User: How does this antibody Fv sit on its target, a bacterial MmcQ/YjbR family DNA-binding protein?

Target: MTADEFRNLALELPGAEERSHMDHPDFRVGGKIFATLGPGEEWGMVKLTPDQQATFVEAEPEAFEPVKGGWGLKGATRVNLDTAREPGVVRALDAAWRNTAPKSLIQKYDRR

Starting design: VH: QVQLQQSGPELVKPGASVKISCKASGYTFTTRLVSWVKQRPGEGPEWIGRIYPGDGKTSSTGKFKDKATLTADKSSNTAYIHLSSLTSEDSAVYFCARLSKSDVLDYWGQGTTLTVSS VL: DIQMTQSPASLSASVGEAVTITCRLSENVRIYLAWYQQKQGKSPQLLVYRASKLAEGVPSRFSGSGSGTQFSLKINSLQPEDFGTYYCQHYLGYPLTFGGGTKLEIK

This is the structural model for those sequences.
Amino acid sequence: MTADEFRNLALELPGAEERSHMDHPDFRVGGKIFATLGPGEEWGMVKLTPDQQATFVEAEPEAFEPVKGGWGLKGATRVNLDTAREPGVVRALDAAWRNTAPKSLIQKYDRR
Amino acid sequence: QVQLQQSGPELVKPGASVKISCKASGYTFTTRLVSWVKQRPGEGPEWIGRIYPGDGKTSSTGKFKDKATLTADKSSNTAYIHLSSLTSEDSAVYFCARLSKSDVLDYWGQGTTLTVSS
Amino acid sequence: DIQMTQSPASLSASVGEAVTITCRLSENVRIYLAWYQQKQGKSPQLLVYRASKLAEGVPSRFSGSGSGTQFSLKINSLQPEDFGTYYCQHYLGYPLTFGGGTKLEIK
């Protein structure tokens, strides 16, 4: 998928805002980052839990891999935009948003 | 134009192994996922797993992780499924199928019938 | 695993009639549902993807609808070549699963 497709999927989530920090886009809810686009917009990142990361990497190992270092150990997961598929990215962004969004916002979203 | 050509029928004894091939043509083999699907007589299709030929990475269901090994050969544009420790429960038609840009199985091989018989 | 229930399991209809096949899922798959046709002794053929989009070359008498947990495939003005078995399949999560099938027989 393209970087613009990834961006659009991230921004469809309730309360999602795009900011630019350190010369690349990030996506925030409640002021906290749940996803980013990397330098040159060649890859994405989603903030998953370690257990969620293991599930996504096992299911789509060509599309998802841990970020290197301590961020990856905490669940930060790289998205290869060349191989990532829309259904998988939709699930990953939803999970990252739920890990980050205020509880009241999640509850409003789930009642829809 | 897009074609997935599978190897011919197999008749094997219990406990043996078999390797089924799926040769791709009409598209860039390394850029699309290839899935494998099992279908027993009178039953619906059952998804086994998939491979990305670009890097050789695979994912399969837990049911098939010890039964099936998926590989790809970039030089021959061929995907393979290796089935081990065969039993009569493995008797089925096996299909390879390509993942489209729209994330669905748009082109299928003709199927390979595997018969496991004493 | 996402449970998928197709109904009816089988039906008979005459050429020229309209039929509707349904697929109900245990979990929300948004629009990530496909329909396949399989003729006896052949591989499945893609008919519909993203719930409602016709695959290339599929006649306009086929239409898909629905979202979330309930989907339908409709065939208007049934033709002799439409007999066979129809499968729904979700592709949102893993494992990918198919419905149990609907066998369509032409009277």

Advisor: Heavy-chain CDR-H2 lies along the target's acidic stretch from E58 to E62, and CDR-H3 meets the target's loop residue R85. The light chain covers the target helix bearing E86, P87, V90, R91 and D94. Numbering is sequential along each chain.

Structures and outcomes are computed rather than measured, reflecting how a model predicts and rates each variant's interface. Each trial is compared with the parent sequence, the best design so far.

User: What does heavy-chain D103Y do in CDR-H3?

Advisor: It comes out far behind in the prediction. D103 makes a salt bridge and a backbone hydrogen bond with target R85. Tyrosine rests against target R85, E86 and P87 but makes neither bond, perhaps because its ring is too bulky here.

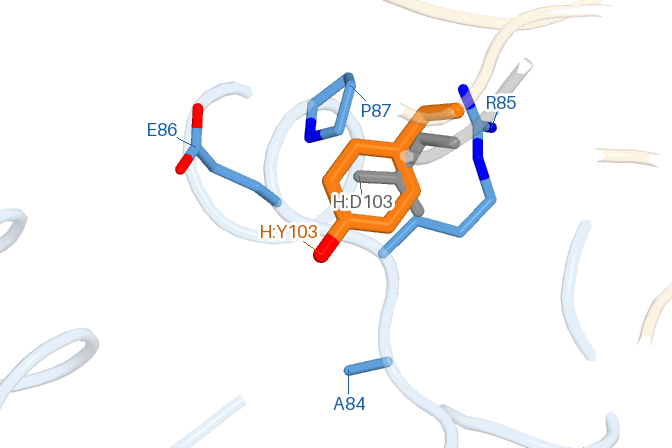
Heavy-chain D103Y near target R85, E86 and P87, with the old side chain gray, the new one orange and target residues blue. Each close-up shows one of several predicted models, with close polar atoms joined by dashes; only those that persist from model to model count as bonds in the text.

User: And light-chain Y91F, in CDR-L3?

Advisor: This swap scores below the parent sequence. Either ring lies against target P87, but heavy-chain D103 loses its backbone hydrogen bond to target R85. The hydroxyl may help position the neighboring loop.

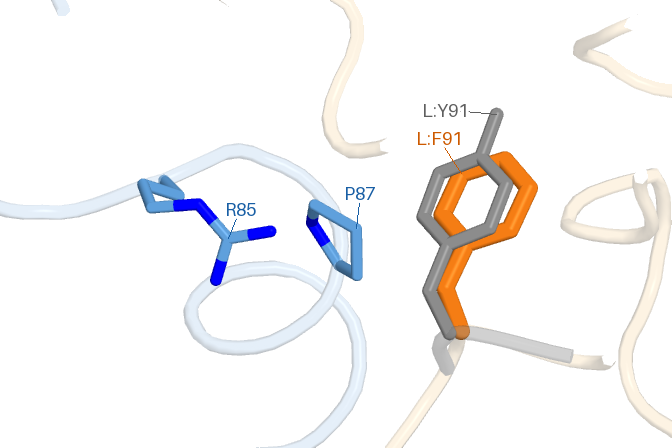
Light-chain Y91F beside target R85 and P87.

User: What about heavy-chain L33Y with light-chain L92Y?

Advisor: The pair underperforms by a wide margin in silico. In CDR-H1, Y33 turns a glancing contact with target E62 into a hydrogen bond. In CDR-L3, Y92 trades target P87 for V90, and its backbone bonds to target R91. Heavy-chain S59 loses its bond to target E58, and light-chain R30 leaves target V90. These mixed changes don't readily explain so large a drop.

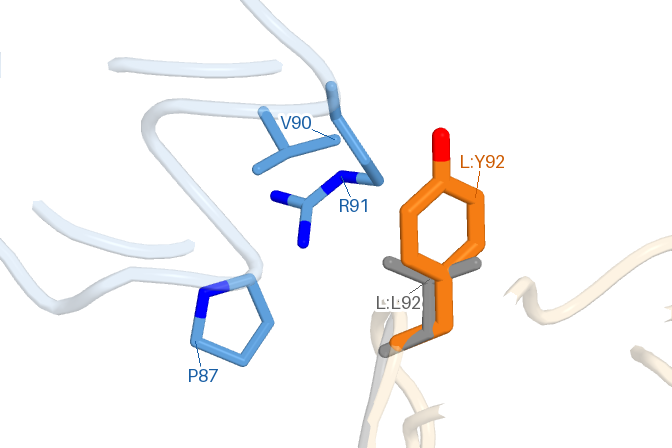
Light-chain L92Y with target P87, V90 and R91.

User: How does heavy-chain Y52R fare?

Advisor: It scores far below the parent sequence. The CDR-H2 tyrosine rests on target E62 and T83, and the variant cannot be placed reliably. A flat ring may matter more here than a charge complementary to E62.

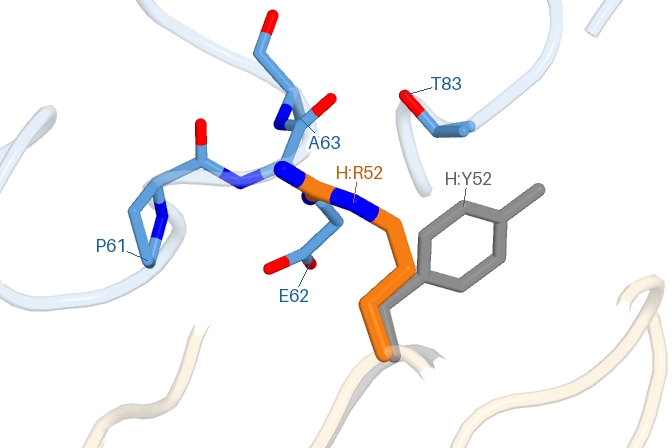
Heavy-chain Y52R, laid onto the earlier pose, near target E62 and T83.

User: What happens with heavy-chain S59N and light-chain R30Y?

Advisor: They come out behind in the prediction. In CDR-H2, N59 keeps serine's hydrogen bonds to the target backbone at E58 and A59. In CDR-L1, Y30 still touches target V90 but cannot replace the salt bridge to target D94. Target R85 also loses its bonds to heavy-chain D103 and light-chain Y94, while gaining one to the light-chain L92 backbone.

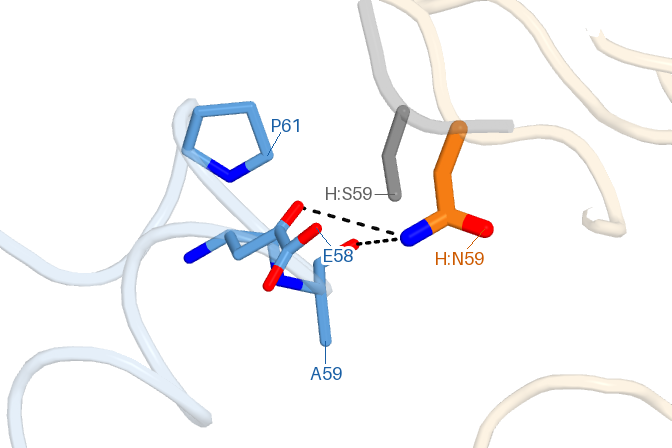
Heavy-chain S59N alongside target E58, A59 and P61.

User: And heavy-chain D103N with light-chain L92F?

Advisor: This variant comes out ahead in the prediction and becomes the parent sequence. F92 keeps leucine's contacts with target P87 and R91 and adds V90. N103 stays against target R85 and P87 without aspartate's salt bridge or backbone bond. Heavy-chain L99 and light-chain Y94 also let go of target R85, and light-chain R30 of target V90. Broader packing on the helix may outweigh these losses, but neither swap is tested alone.

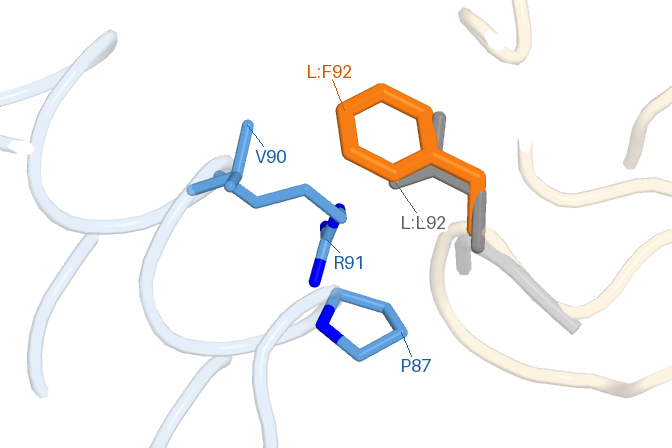
Light-chain L92F among target P87, V90 and R91.

User: What does light-chain R30L do?

Advisor: It underperforms heavily in silico. Leucine cannot make arginine's salt bridge to target D94, a plausible cause, though the variant's placement is too uncertain to read contacts from.

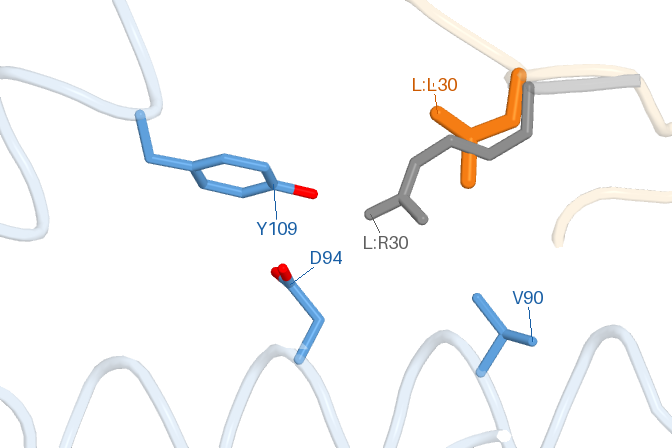
Light-chain R30L, laid onto the earlier pose, near target V90, D94 and Y109.

User: How about heavy-chain R50V and S59M?

Advisor: Together they score far below the parent sequence. In CDR-H2, R50 forms a salt bridge with target E62 and bonds to the backbone of target A59, whereas valine makes no lasting contact. Methionine only grazes A59, losing serine's hydrogen bonds, and packing on target E60, T83 and P87 thins elsewhere. This acidic patch seems to need hydrogen-bond donors.

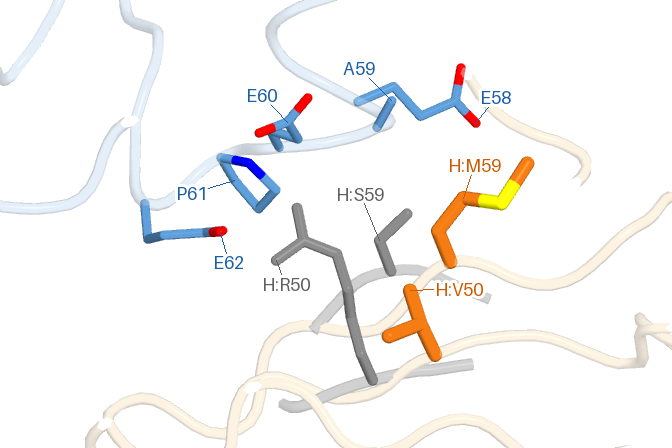
Heavy-chain R50V and S59M facing target E58 through E62.

User: And light-chain R30Y by itself?

Advisor: It lands far behind in the prediction, with no dependable pose. Like leucine, tyrosine lacks the positive charge that pairs with target D94, which suggests that charge is what this position supplies.

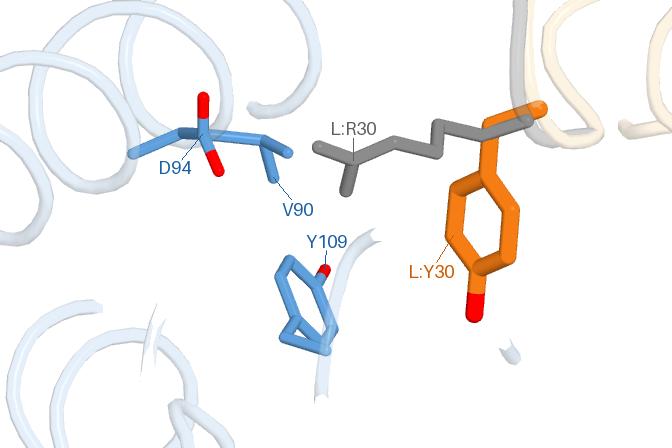
Light-chain R30Y with target V90, D94 and Y109.

User: What comes of heavy-chain R50H and K57V?

Advisor: The variant scores far below the parent sequence. In CDR-H2, V57 touches target P61 as lysine does, but H50 only brushes target A59 and loses the bridge to target E62. Histidine, shorter and mostly neutral, is probably a poor substitute, even though heavy-chain N103 gains a hydrogen bond to target R85.

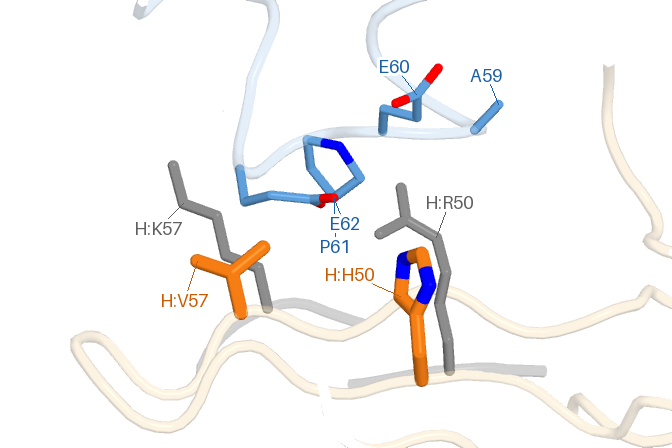
Heavy-chain R50H and K57V near target A59, P61 and E62.

User: What about heavy-chain L33H with S102W?

Advisor: In silico, they underperform sharply. H33 hydrogen-bonds to target E62, which leucine hardly reaches. In CDR-H3, W102 lies against target E86, where serine only skims P87. The added contacts don't explain the result.

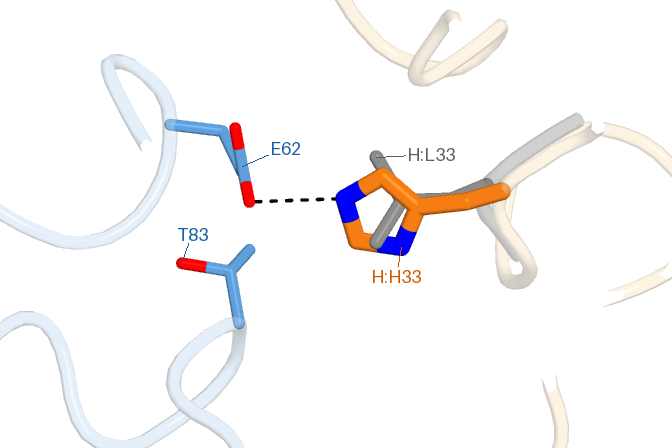
Heavy-chain L33H beside target E62 and T83.

User: And heavy-chain L33R with S102Y?

Advisor: That pair comes out behind in the prediction. R33 gains a salt bridge to target E62 and a bond to the target T83 backbone, but sits near target R85, where repulsion may offset those gains. Y102, like serine, scarcely meets target P87.

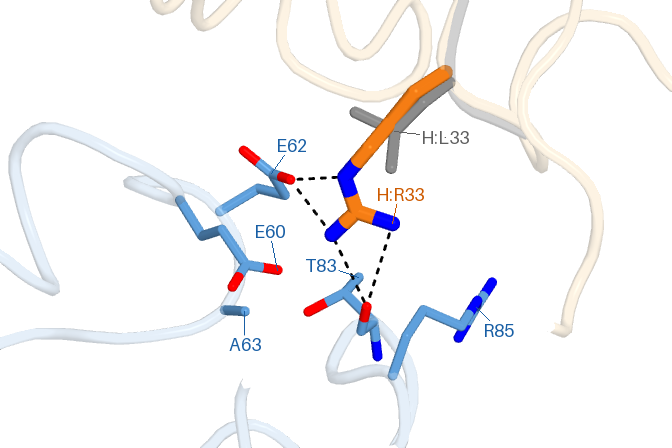
Heavy-chain L33R among target E62, T83 and R85.

User: What does heavy-chain L99E do?

Advisor: It outperforms the parent sequence in silico and is carried forward. By now this CDR-H3 leucine has no consistent target contact, while glutamate lies against target R85 and forms a salt bridge. Heavy-chain L33 also settles against R85, and heavy-chain N103 gains hydrogen bonds to R85 and the target E86 backbone. Giving R85 an acidic partner again appears to organize the surrounding contacts.

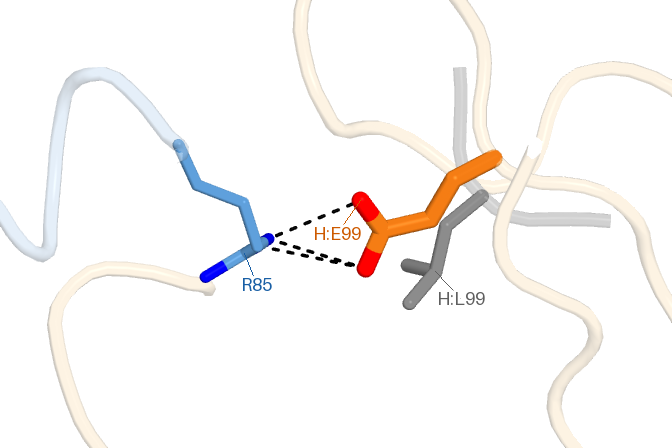
Heavy-chain L99E next to target R85.

User: How do heavy-chain S59T and light-chain Y91I fare?

Advisor: They score below the new parent sequence. T59 keeps the bond to the target backbone at A59 but loses the one at E58, and I91 retains little of the ring's contact with target P87. Target R85 loses its bridge to heavy-chain E99 and ends up near the like-charged heavy-chain R50. Either swap could be responsible.

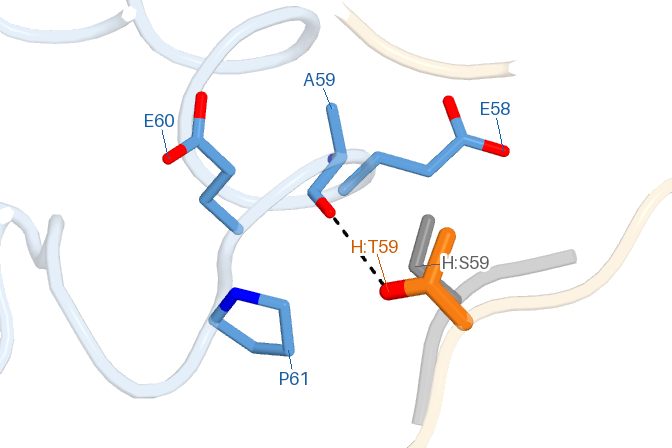
Heavy-chain S59T alongside target E58 and A59.

User: And heavy-chain R50D with light-chain Y91W?

Advisor: The prediction puts them far behind and offers no trustworthy pose. Aspartate replaces the partner of target E62 with a charge likely to repel it, and tryptophan may crowd the spot where tyrosine meets target P87. Their effects can't be separated.

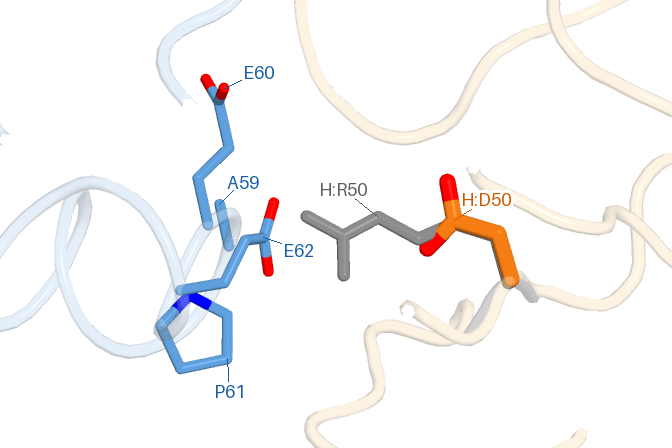
Heavy-chain R50D, laid onto the earlier pose, near target A59, E60 and E62.

User: What about heavy-chain Y52L with light-chain R50D?

Advisor: This combination underperforms in silico. L52 keeps contact with target E62 but not T83. In CDR-L2, D50 gives up arginine's salt bridge to target E86, as expected of two acids. Heavy-chain L33 also slips off target R85, and heavy-chain N103 loses its bond to E86.

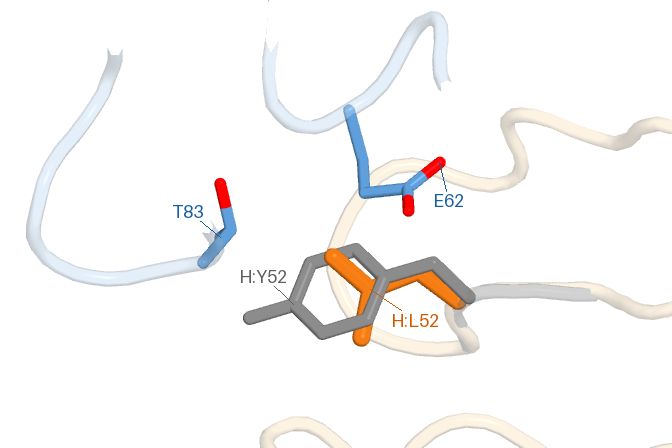
Heavy-chain Y52L with target E62 and T83.

User: And light-chain Y32W with F92I?

Advisor: They come out behind in the prediction. In CDR-L1, W32 still covers target E86, P87 and V90 but lacks tyrosine's hydrogen bond to E86. I92 holds target R91 while losing P87 and V90, and light-chain Y91 also leaves P87. The earlier rings seem to fit this helix more closely.

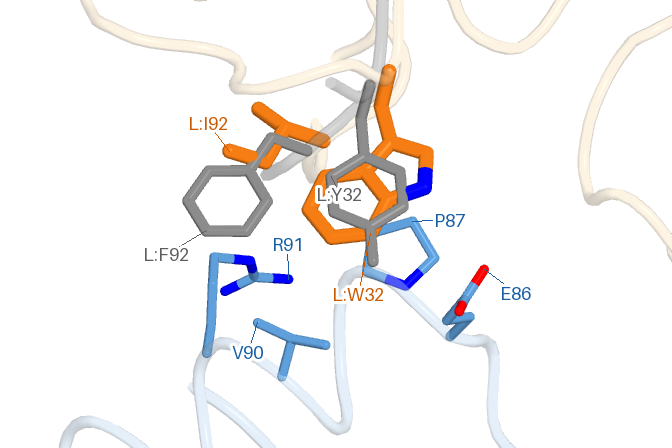
Light-chain Y32W and F92I by target E86, P87, V90 and R91.

User: Which design is best overall, and what does this target want?

Advisor: The best carries heavy-chain L99E and D103N with light-chain L92F. It scores far above the start, and its interface is predicted with confidence.

Final design: VH: QVQLQQSGPELVKPGASVKISCKASGYTFTTRLVSWVKQRPGEGPEWIGRIYPGDGKTSSTGKFKDKATLTADKSSNTAYIHLSSLTSEDSAVYFCARESKSNVLDYWGQGTTLTVSS VL: DIQMTQSPASLSASVGEAVTITCRLSENVRIYLAWYQQKQGKSPQLLVYRASKLAEGVPSRFSGSGSGTQFSLKINSLQPEDFGTYYCQHYFGYPLTFGGGTKLEIK

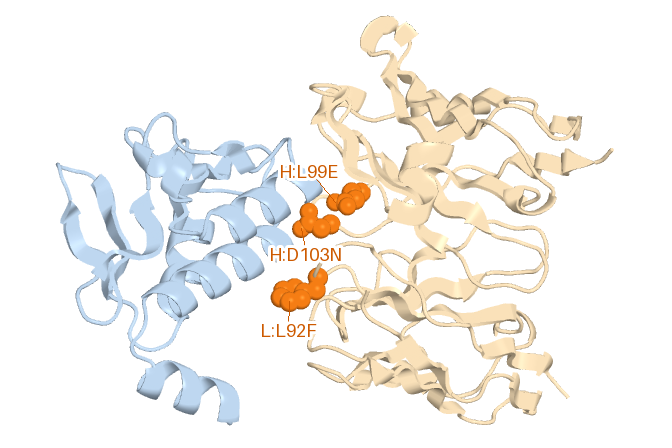
The whole final complex, with the target pale blue, the binder pale orange and side chains that differ from the start as orange spheres.

The predictions favor matched charges: heavy-chain R50 for target E62, heavy-chain E99 for target R85, light-chain R30 for target D94 and light-chain R50 for target E86. They also favor aromatic rings, with light-chain Y32, Y91 and F92 around target P87 and heavy-chain Y52 over target E62 and T83. Small polar side chains suit heavy-chain S59 and N103, which bond to the target backbone. Several of these preferences rest on paired swaps and are less certain.

The predictions argue against removing those arginines, introducing bulky rings at heavy-chain 33, 102 or 103, dropping the hydroxyl of light-chain Y91, or bringing positive charge near target R85.